# Nanobody design against a Clostridium helix-turn-helix domain protein

Target, a helix-turn-helix domain protein from Clostridium (possibly one domain of it): MNKTATFIEVFETIETGSSAVYEDLPENTFAEKIFKLRMLHGLTQRQFAARCGIGYSSVCKYELGYTPSSYNLEKIIDALNLDINYFD

Starting nanobody, numbered sequentially along the chain: QVQLQESGGGLVQPGGSLRLSCAASGDVSSILDVGWYRQSPGKQRELVATIDSDGRTDHVYSVKGRFTISRENAKNAWYLQMNSLKPEDTGVYYCHAFLSDLGESWGQGTQVTVSS

Predicted starting complex, target first:
Amino acid sequence: MNKTATFIEVFETIETGSSAVYEDLPENTFAEKIFKLRMLHGLTQRQFAARCGIGYSSVCKYELGYTPSSYNLEKIIDALNLDINYFD
Amino acid sequence: QVQLQESGGGLVQPGGSLRLSCAASGDVSSILDVGWYRQSPGKQRELVATIDSDGRTDHVYSVKGRFTISRENAKNAWYLQMNSLKPEDTGVYYCHAFLSDLGESWGQGTQVTVSS
């Protein structure tokens, strides 16, 4: 019944940058991968956008299931040092 | 409640230029970004370019260097300058707005035809 992180655990993870709570998040779709990456880095959507050099609205859209441009996809891969095939 | 009206489409020869316009009305302060999409017959609508409220732009590789998206803040208008047009750029071009309530709005579309 209580299989999600508590409110306090989520706040502590965000502030410390710890990613342990989010390792079980699904990553079957691009949206799920982006959300999981962001939570694993302990970033808000605005912070994630700044980290990757892309727009805030782009991060919002990607987590809603919009398709990214190849250009923004490459920016995310480069900024987070991901494998070139990470989103395949 | 955002309404979008496109204009500027037409018939042009390969190598030519067109400028598309998108005017917004209604709750324009809710717009987080504007984009242009295009659709050829029998294909899915595909992203062409976006510009956000900070002026940050993005283009797909096939149009980078040929198309430029811009915004005229005072008029709540967005433009797509299309240069060096190719037959494969033919399609219906749609203005799209992504909104602060996480919704979207679409224009009616304007036809662009590139043929000799």

All structures and binding outcomes here were predicted by computation, and none was measured in an experiment.

## Step 1: D33L and F98L

With D33L in CDR1 and F98L in CDR3, predicted affinity was far lower than for the starting design. The binder's Asp33 had formed a salt bridge with target Lys61 and had both packed against and hydrogen-bonded to target Ser57. The binder's Phe98 had rested against Cys60, Lys61, Leu64 and Tyr66 of the target.

The variant could not be placed on the target with confidence, so its contacts were unknown. Leucine has neither the charge of aspartate nor the broad ring of phenylalanine, and either loss could have mattered. Both mutations were dropped.

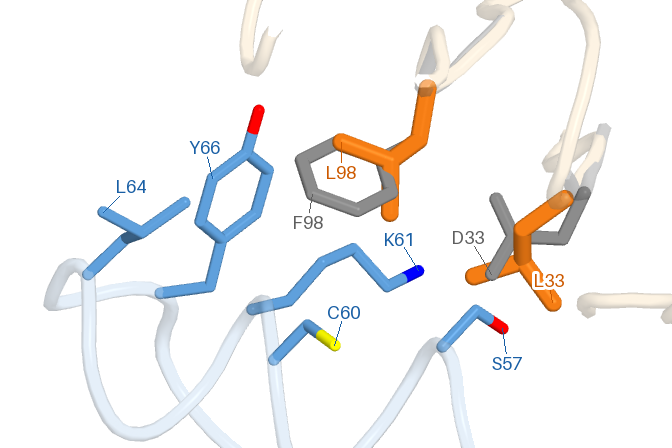
D33L and F98L laid onto the earlier pose by target Ser57, Cys60, Lys61, Leu64 and Tyr66, with old side chains in gray, new ones in orange and target residues in blue. Each close-up shows one of several predicted models, with close polar atoms joined by dashes; the text goes by what most predictions agree on, which may be fewer bonds.

## Step 2: D33L and R56G

Pairing D33L with R56G in CDR2 was computed to be highly unfavorable, and the starting design remained the best so far. Again no reliable pose emerged. Leucine at binder position 33 could not supply the hydrogen bond to target Ser57 or the salt bridge to Lys61, while glycine removed the side chain with which binder Arg56 had leaned on target Ile54. D33L was common to this step and the previous one, which cast suspicion on it without isolating its effect.

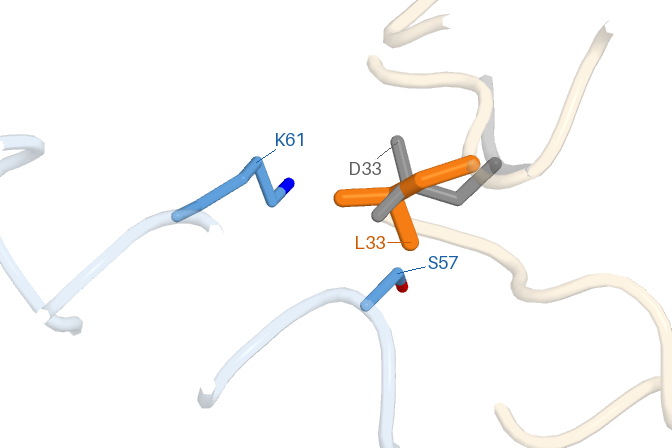
D33L laid onto the earlier pose, with target Ser57 and Lys61.

## Step 3: D58T

The single CDR2 mutation D58T was far inferior by the score and was discarded. Binder Asp58 had hydrogen-bonded to Ser69, in a target loop, and to Asn72, in the following helix, where it also packed. With threonine, the model found no dependable binding position. Threonine is polar, but it is uncharged and branches close to the backbone, so its hydroxyl probably could not replace a carboxylate spanning these partners.

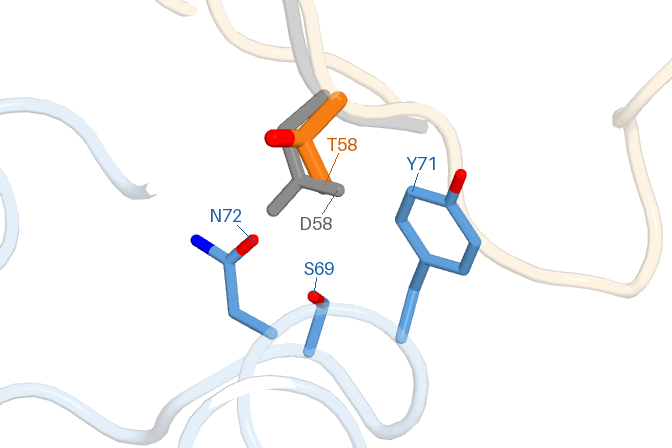
D58T laid onto the earlier pose, with target Ser69, Tyr71 and Asn72.

## Step 4: D58Q

Glutamine at the same position, D58Q, gave lower predicted affinity than the starting design. The nanobody adopted a different pose, in which Gln58 only grazed target Lys61 and the bonds to Ser69 and Asn72 were gone. Glutamine can form hydrogen bonds, but it is longer than aspartate and neutral. Together with the threonine result, this suggested that the site needed aspartate's particular reach or charge, so Asp58 stayed.

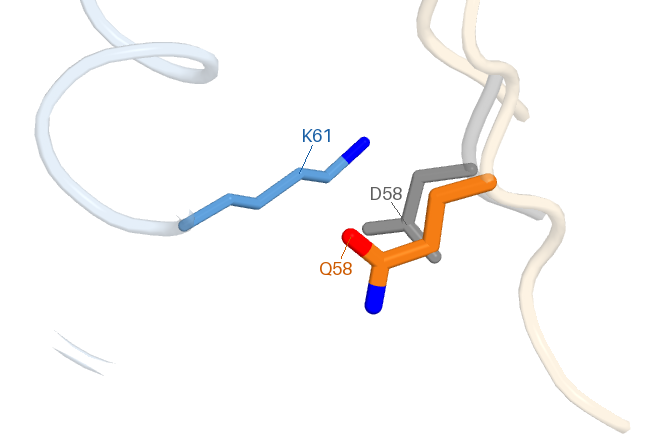
D58Q beside target Lys61, with the old binder laid onto the new pose.

## Step 5: D58 retained, F98I introduced

F98I, made alone in CDR3, was expected to hurt binding badly. The binder's phenylalanine had covered a patch made of target Cys60, Lys61 and Leu64 on a helix and Tyr66 in the adjoining loop. The isoleucine variant yielded no trustworthy pose and was set aside.

Both isoleucine here and leucine in step 1 kept the position hydrophobic. The likely inference was that this patch favored a large, flat ring over a smaller branched chain, although only the isoleucine was tested alone.

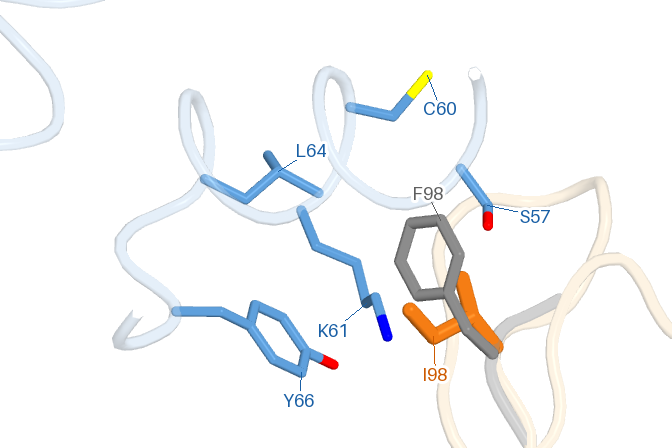
F98I laid onto the earlier pose, with target Ser57, Cys60, Lys61, Leu64 and Tyr66.

## Step 6: E104I

Predicted affinity was lower after E104I, also in CDR3. Binder Glu104 had made a hydrogen bond with target Tyr66, whereas isoleucine hardly reached that residue. A carboxylate is a good acceptor for a tyrosine hydroxyl, and isoleucine apparently offered too little packing to make up for the lost bond. The glutamate was retained.

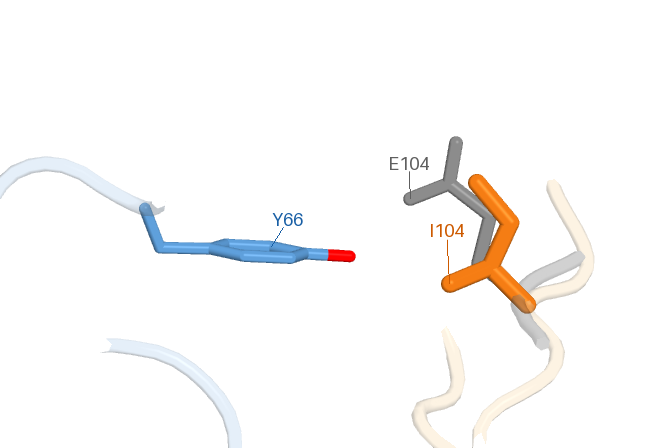
E104I next to target Tyr66.

## Step 7: L102S

The CDR3 mutation L102S was computed to be unfavorable and was not kept. Binder Leu102 had packed against target Leu64, a pairing that shields nonpolar surface from water. The small, polar serine made only a glancing contact there, which probably left more of the target leucine exposed.

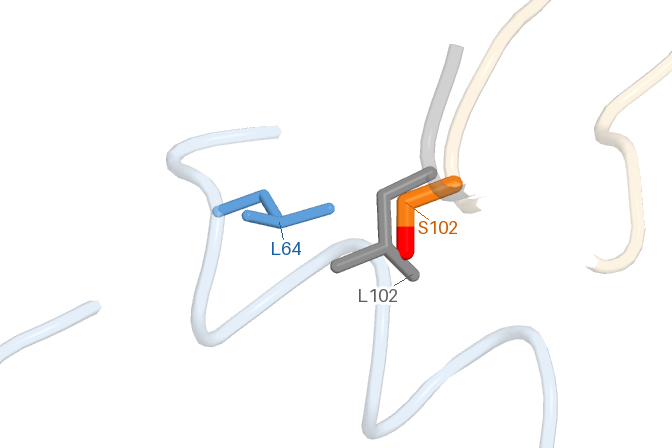
L102S next to target Leu64.

## Step 8: D33T

On its own, D33T was far inferior to the starting design by the score. No confident pose replaced the one in which binder Asp33 had engaged target Ser57 and Lys61. Threonine could in principle hydrogen-bond to a serine, but it cannot form a salt bridge with a lysine. Since the Leu33 variants also lacked the negative charge, its loss was a plausible common explanation. Asp33 was left in place.

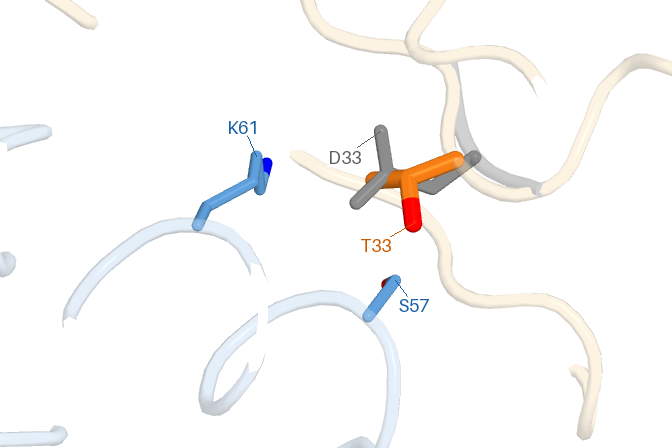
D33T laid onto the earlier pose, with target Ser57 and Lys61.

## Step 9: R56Y

R56Y in CDR2 gave higher predicted affinity and became the best design so far. Binder Arg56 had packed only against target Ile54, while the tyrosine lay along Gly53, Ile54 and Gly55. Glycines leave the backbone of this target loop exposed, and a flat ring plausibly covered it better than a flexible, charged arginine. Elsewhere, binder His59 gained packing against target Tyr71, which may also have contributed.

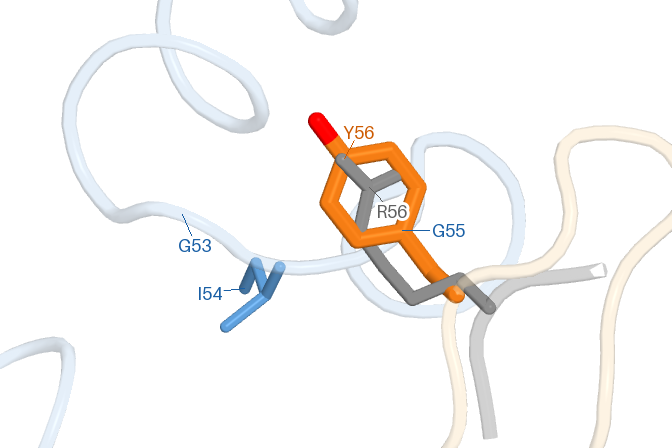
R56Y with target Gly53, Ile54 and Gly55.

## Step 10: L32D and Y56W

Adding L32D in CDR1 and Y56W in CDR2 to the R56Y design was expected to hurt considerably. Binder Leu32 had only brushed target Ser57, and binder Tyr56 had covered the target loop from Gly53 to Gly55. The double mutant had no reliable pose.

Tryptophan may have been too bulky for the loop, or a new negative charge next to binder Asp33 may have disturbed CDR1. The step could not separate these possibilities, and neither mutation was carried forward.

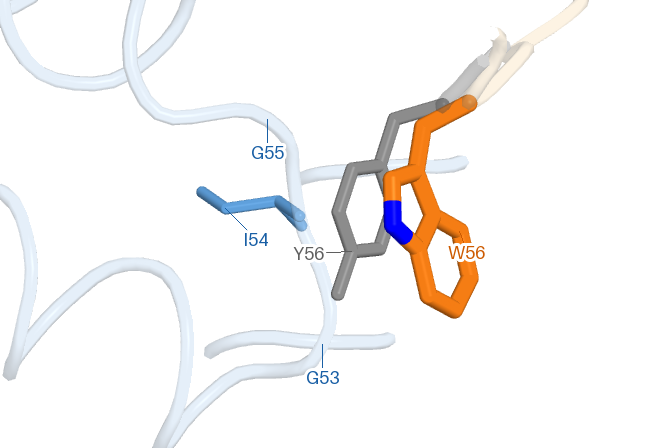
Y56W laid onto the earlier pose, with target Gly53, Ile54 and Gly55.

## Step 11: D52H

With D52H in CDR2, predicted affinity was much lower than for the R56Y design. Binder Asp52 had sat at the margin of target Gly55, Tyr56 and Ser57. Histidine made closer contact, packing against target Gly55 and Ser58 and hydrogen-bonding to Ser57 and Ser58.

However, the pose shifted, and binder Asp33 lost its packing against Ser57. The local contacts did not explain so large a drop, though fitting the ring may have cost something across the rest of the interface. The R56Y design remained the best so far.

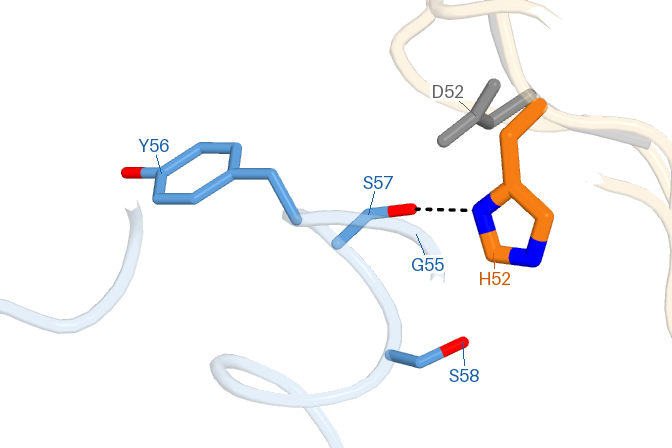
D52H with target Gly55, Tyr56, Ser57 and Ser58.

## Step 12: D54T

D54T, another CDR2 mutation, was inferior by the score and was dropped. Binder Asp54 had been just within reach of target Arg46, and threonine made no consistent contact with the target. A weak attraction between opposite charges may have been lost, or aspartate may have suited the shape of the CDR2 loop better. So slight a contact left the cause uncertain.

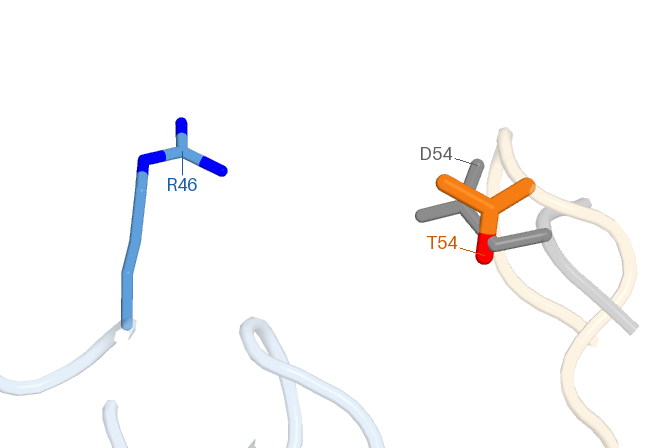
D54T with target Arg46.

## Step 13: H59W

H59W in CDR2 was computed to be favorable, and it joined R56Y in the best design so far. Binder His59 had simply packed against target Tyr71. Tryptophan kept that packing, and its backbone formed hydrogen bonds with target Ser69 and with the backbone of Ser70 and Tyr71.

Nearby, binder Asp58 gained a hydrogen bond to the backbone of target Asn72, and the binder's framework Tyr61 regained packing against Tyr71. Since the new bonds at position 59 came from the main chain, the larger ring probably acted by seating this stretch of the nanobody more snugly against the start of the target helix.

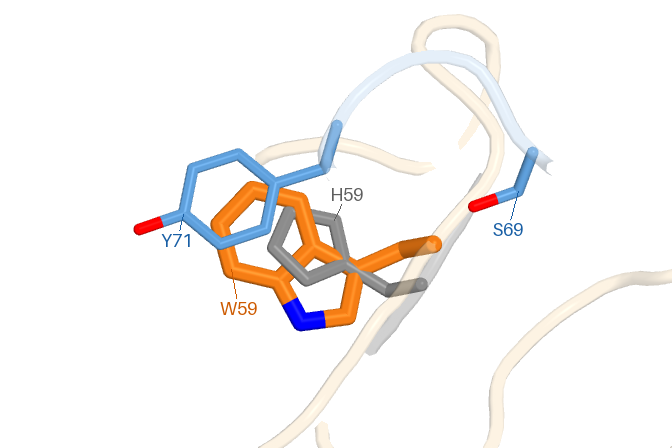
H59W with target Ser69 and Tyr71.

## Step 14: D58Q with Tyr56 and Trp59 present

Repeated on the R56Y and H59W design, D58Q gave far lower predicted affinity. By then binder Asp58 was hydrogen-bonding to target Tyr62, Ser69 and Asn72, including the backbone of the last two, against which it also packed. The glutamine variant could not be confidently positioned. As in step 4, a longer, neutral side chain seemed unable to stand in for the compact carboxylate, and Asp58 was kept.

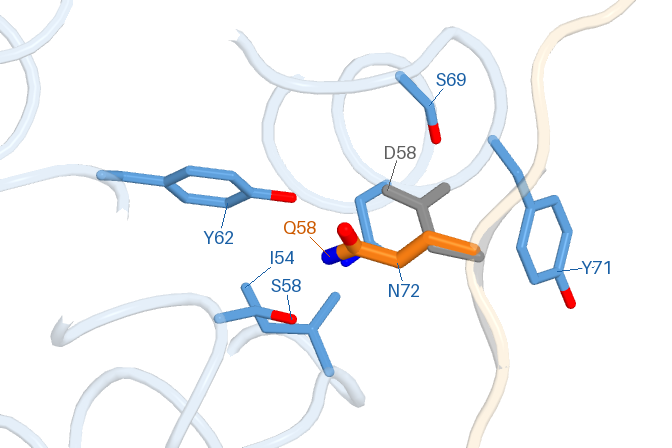
D58Q laid onto the earlier pose, with target Ile54, Ser58, Tyr62, Ser69, Tyr71 and Asn72.

## Step 15: L99F

L99F in CDR3 was expected to hurt binding, so the best design so far was unchanged. Neither leucine nor phenylalanine at this position made lasting contact with the target. Binder Leu32 gained packing against target Ser57, while binder Asp58 lost its bond to the backbone of target Asn72. The effect was presumably indirect, perhaps through a small rearrangement of the binder's loops.

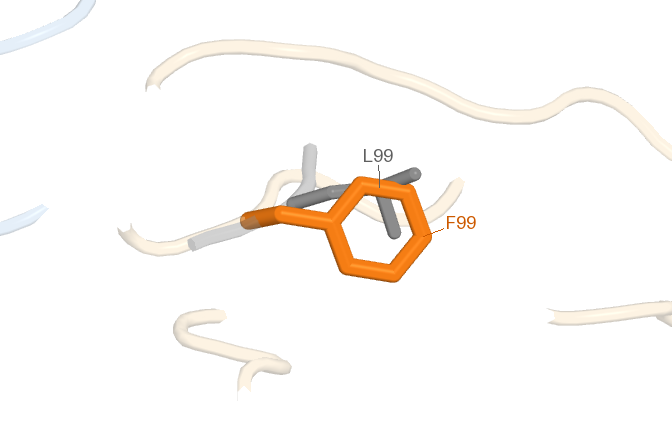
L99F, with no target residue close enough to be drawn.

## Step 16: D52H and L99F

Together, D52H and L99F were superior by the score to the R56Y and H59W design, and both were kept. Where binder Asp52 had made only marginal contact, His52 packed against target Gly55 and Ser58 and hydrogen-bonded to Ser57 and Ser58. Phe99 still had no steady contact with the target.

Binder Leu32 gained packing against target Ser57, binder Asp54 bonded to the backbone of target Tyr56, and binder Asp58 packed against target Tyr71. In exchange, Asp33 lost its packing against Ser57, Asp58 its bond to the Asn72 backbone, and Trp59 its backbone bond to Ser69.

Each mutation had been unfavorable alone, although D52H had been tested before Trp59 was present. Histidine made the same local contacts both times, so its value seemed to depend on its surroundings. Whether Trp59, Phe99 or both made the difference was unresolved.

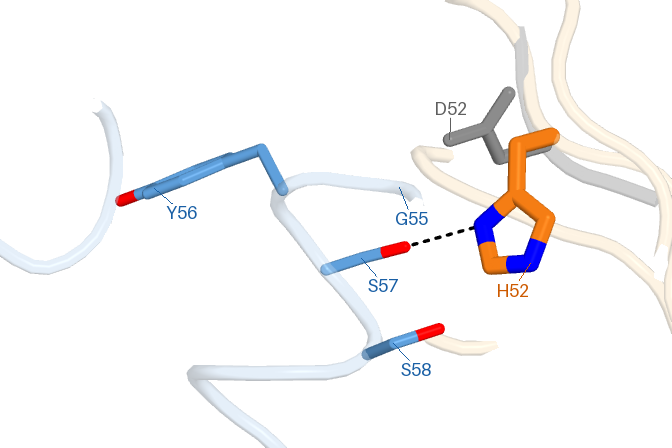
D52H with target Gly55, Tyr56, Ser57 and Ser58.

## The final design

The best design overall carried D52H, R56Y, H59W and L99F. Its predicted affinity was far higher than that of the starting nanobody, and its interface was modelled with confidence.

Final sequence: QVQLQESGGGLVQPGGSLRLSCAASGDVSSILDVGWYRQSPGKQRELVATIHSDGYTDWVYSVKGRFTISRENAKNAWYLQMNSLKPEDTGVYYCHAFFSDLGESWGQGTQVTVSS

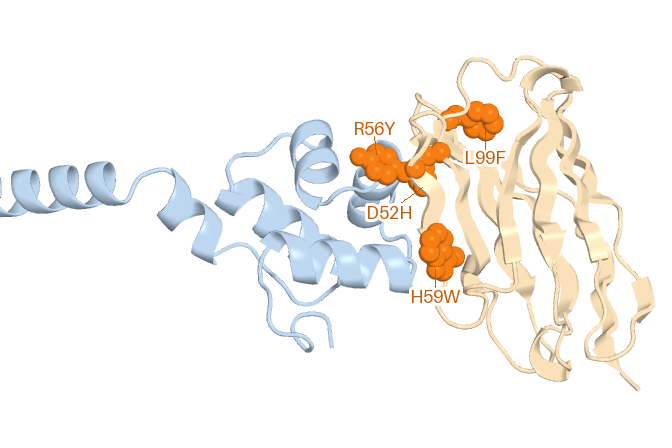
The whole final complex, with the target in pale blue, the binder in pale orange and the side chains that differ from the start as orange spheres.

## What the predictions favored for this target

The predictions favored three anchors on the binder: Asp33 for target Ser57 and Lys61, Asp58 for target Ser69 and Asn72, and the ring of Phe98 for the patch around target Cys60, Leu64 and Tyr66. Binder Glu104 supplied a polar partner for Tyr66, and framework Tyr61, never varied, contacted target Ser70, Tyr71 and Glu74.

The predicted gains centered on rings in CDR2: Tyr56 over the target loop from Gly53 to Gly55, and Trp59 against target Tyr71. His52, facing target Ser57 and Ser58, was favorable only in the design that also had Trp59 and Phe99.

The changes to avoid, by these predictions, were neutral replacements for Asp33 or Asp58, a branched aliphatic residue in place of Phe98 or Glu104, serine at 102, threonine at 54, and the pairing of Asp32 with Trp56.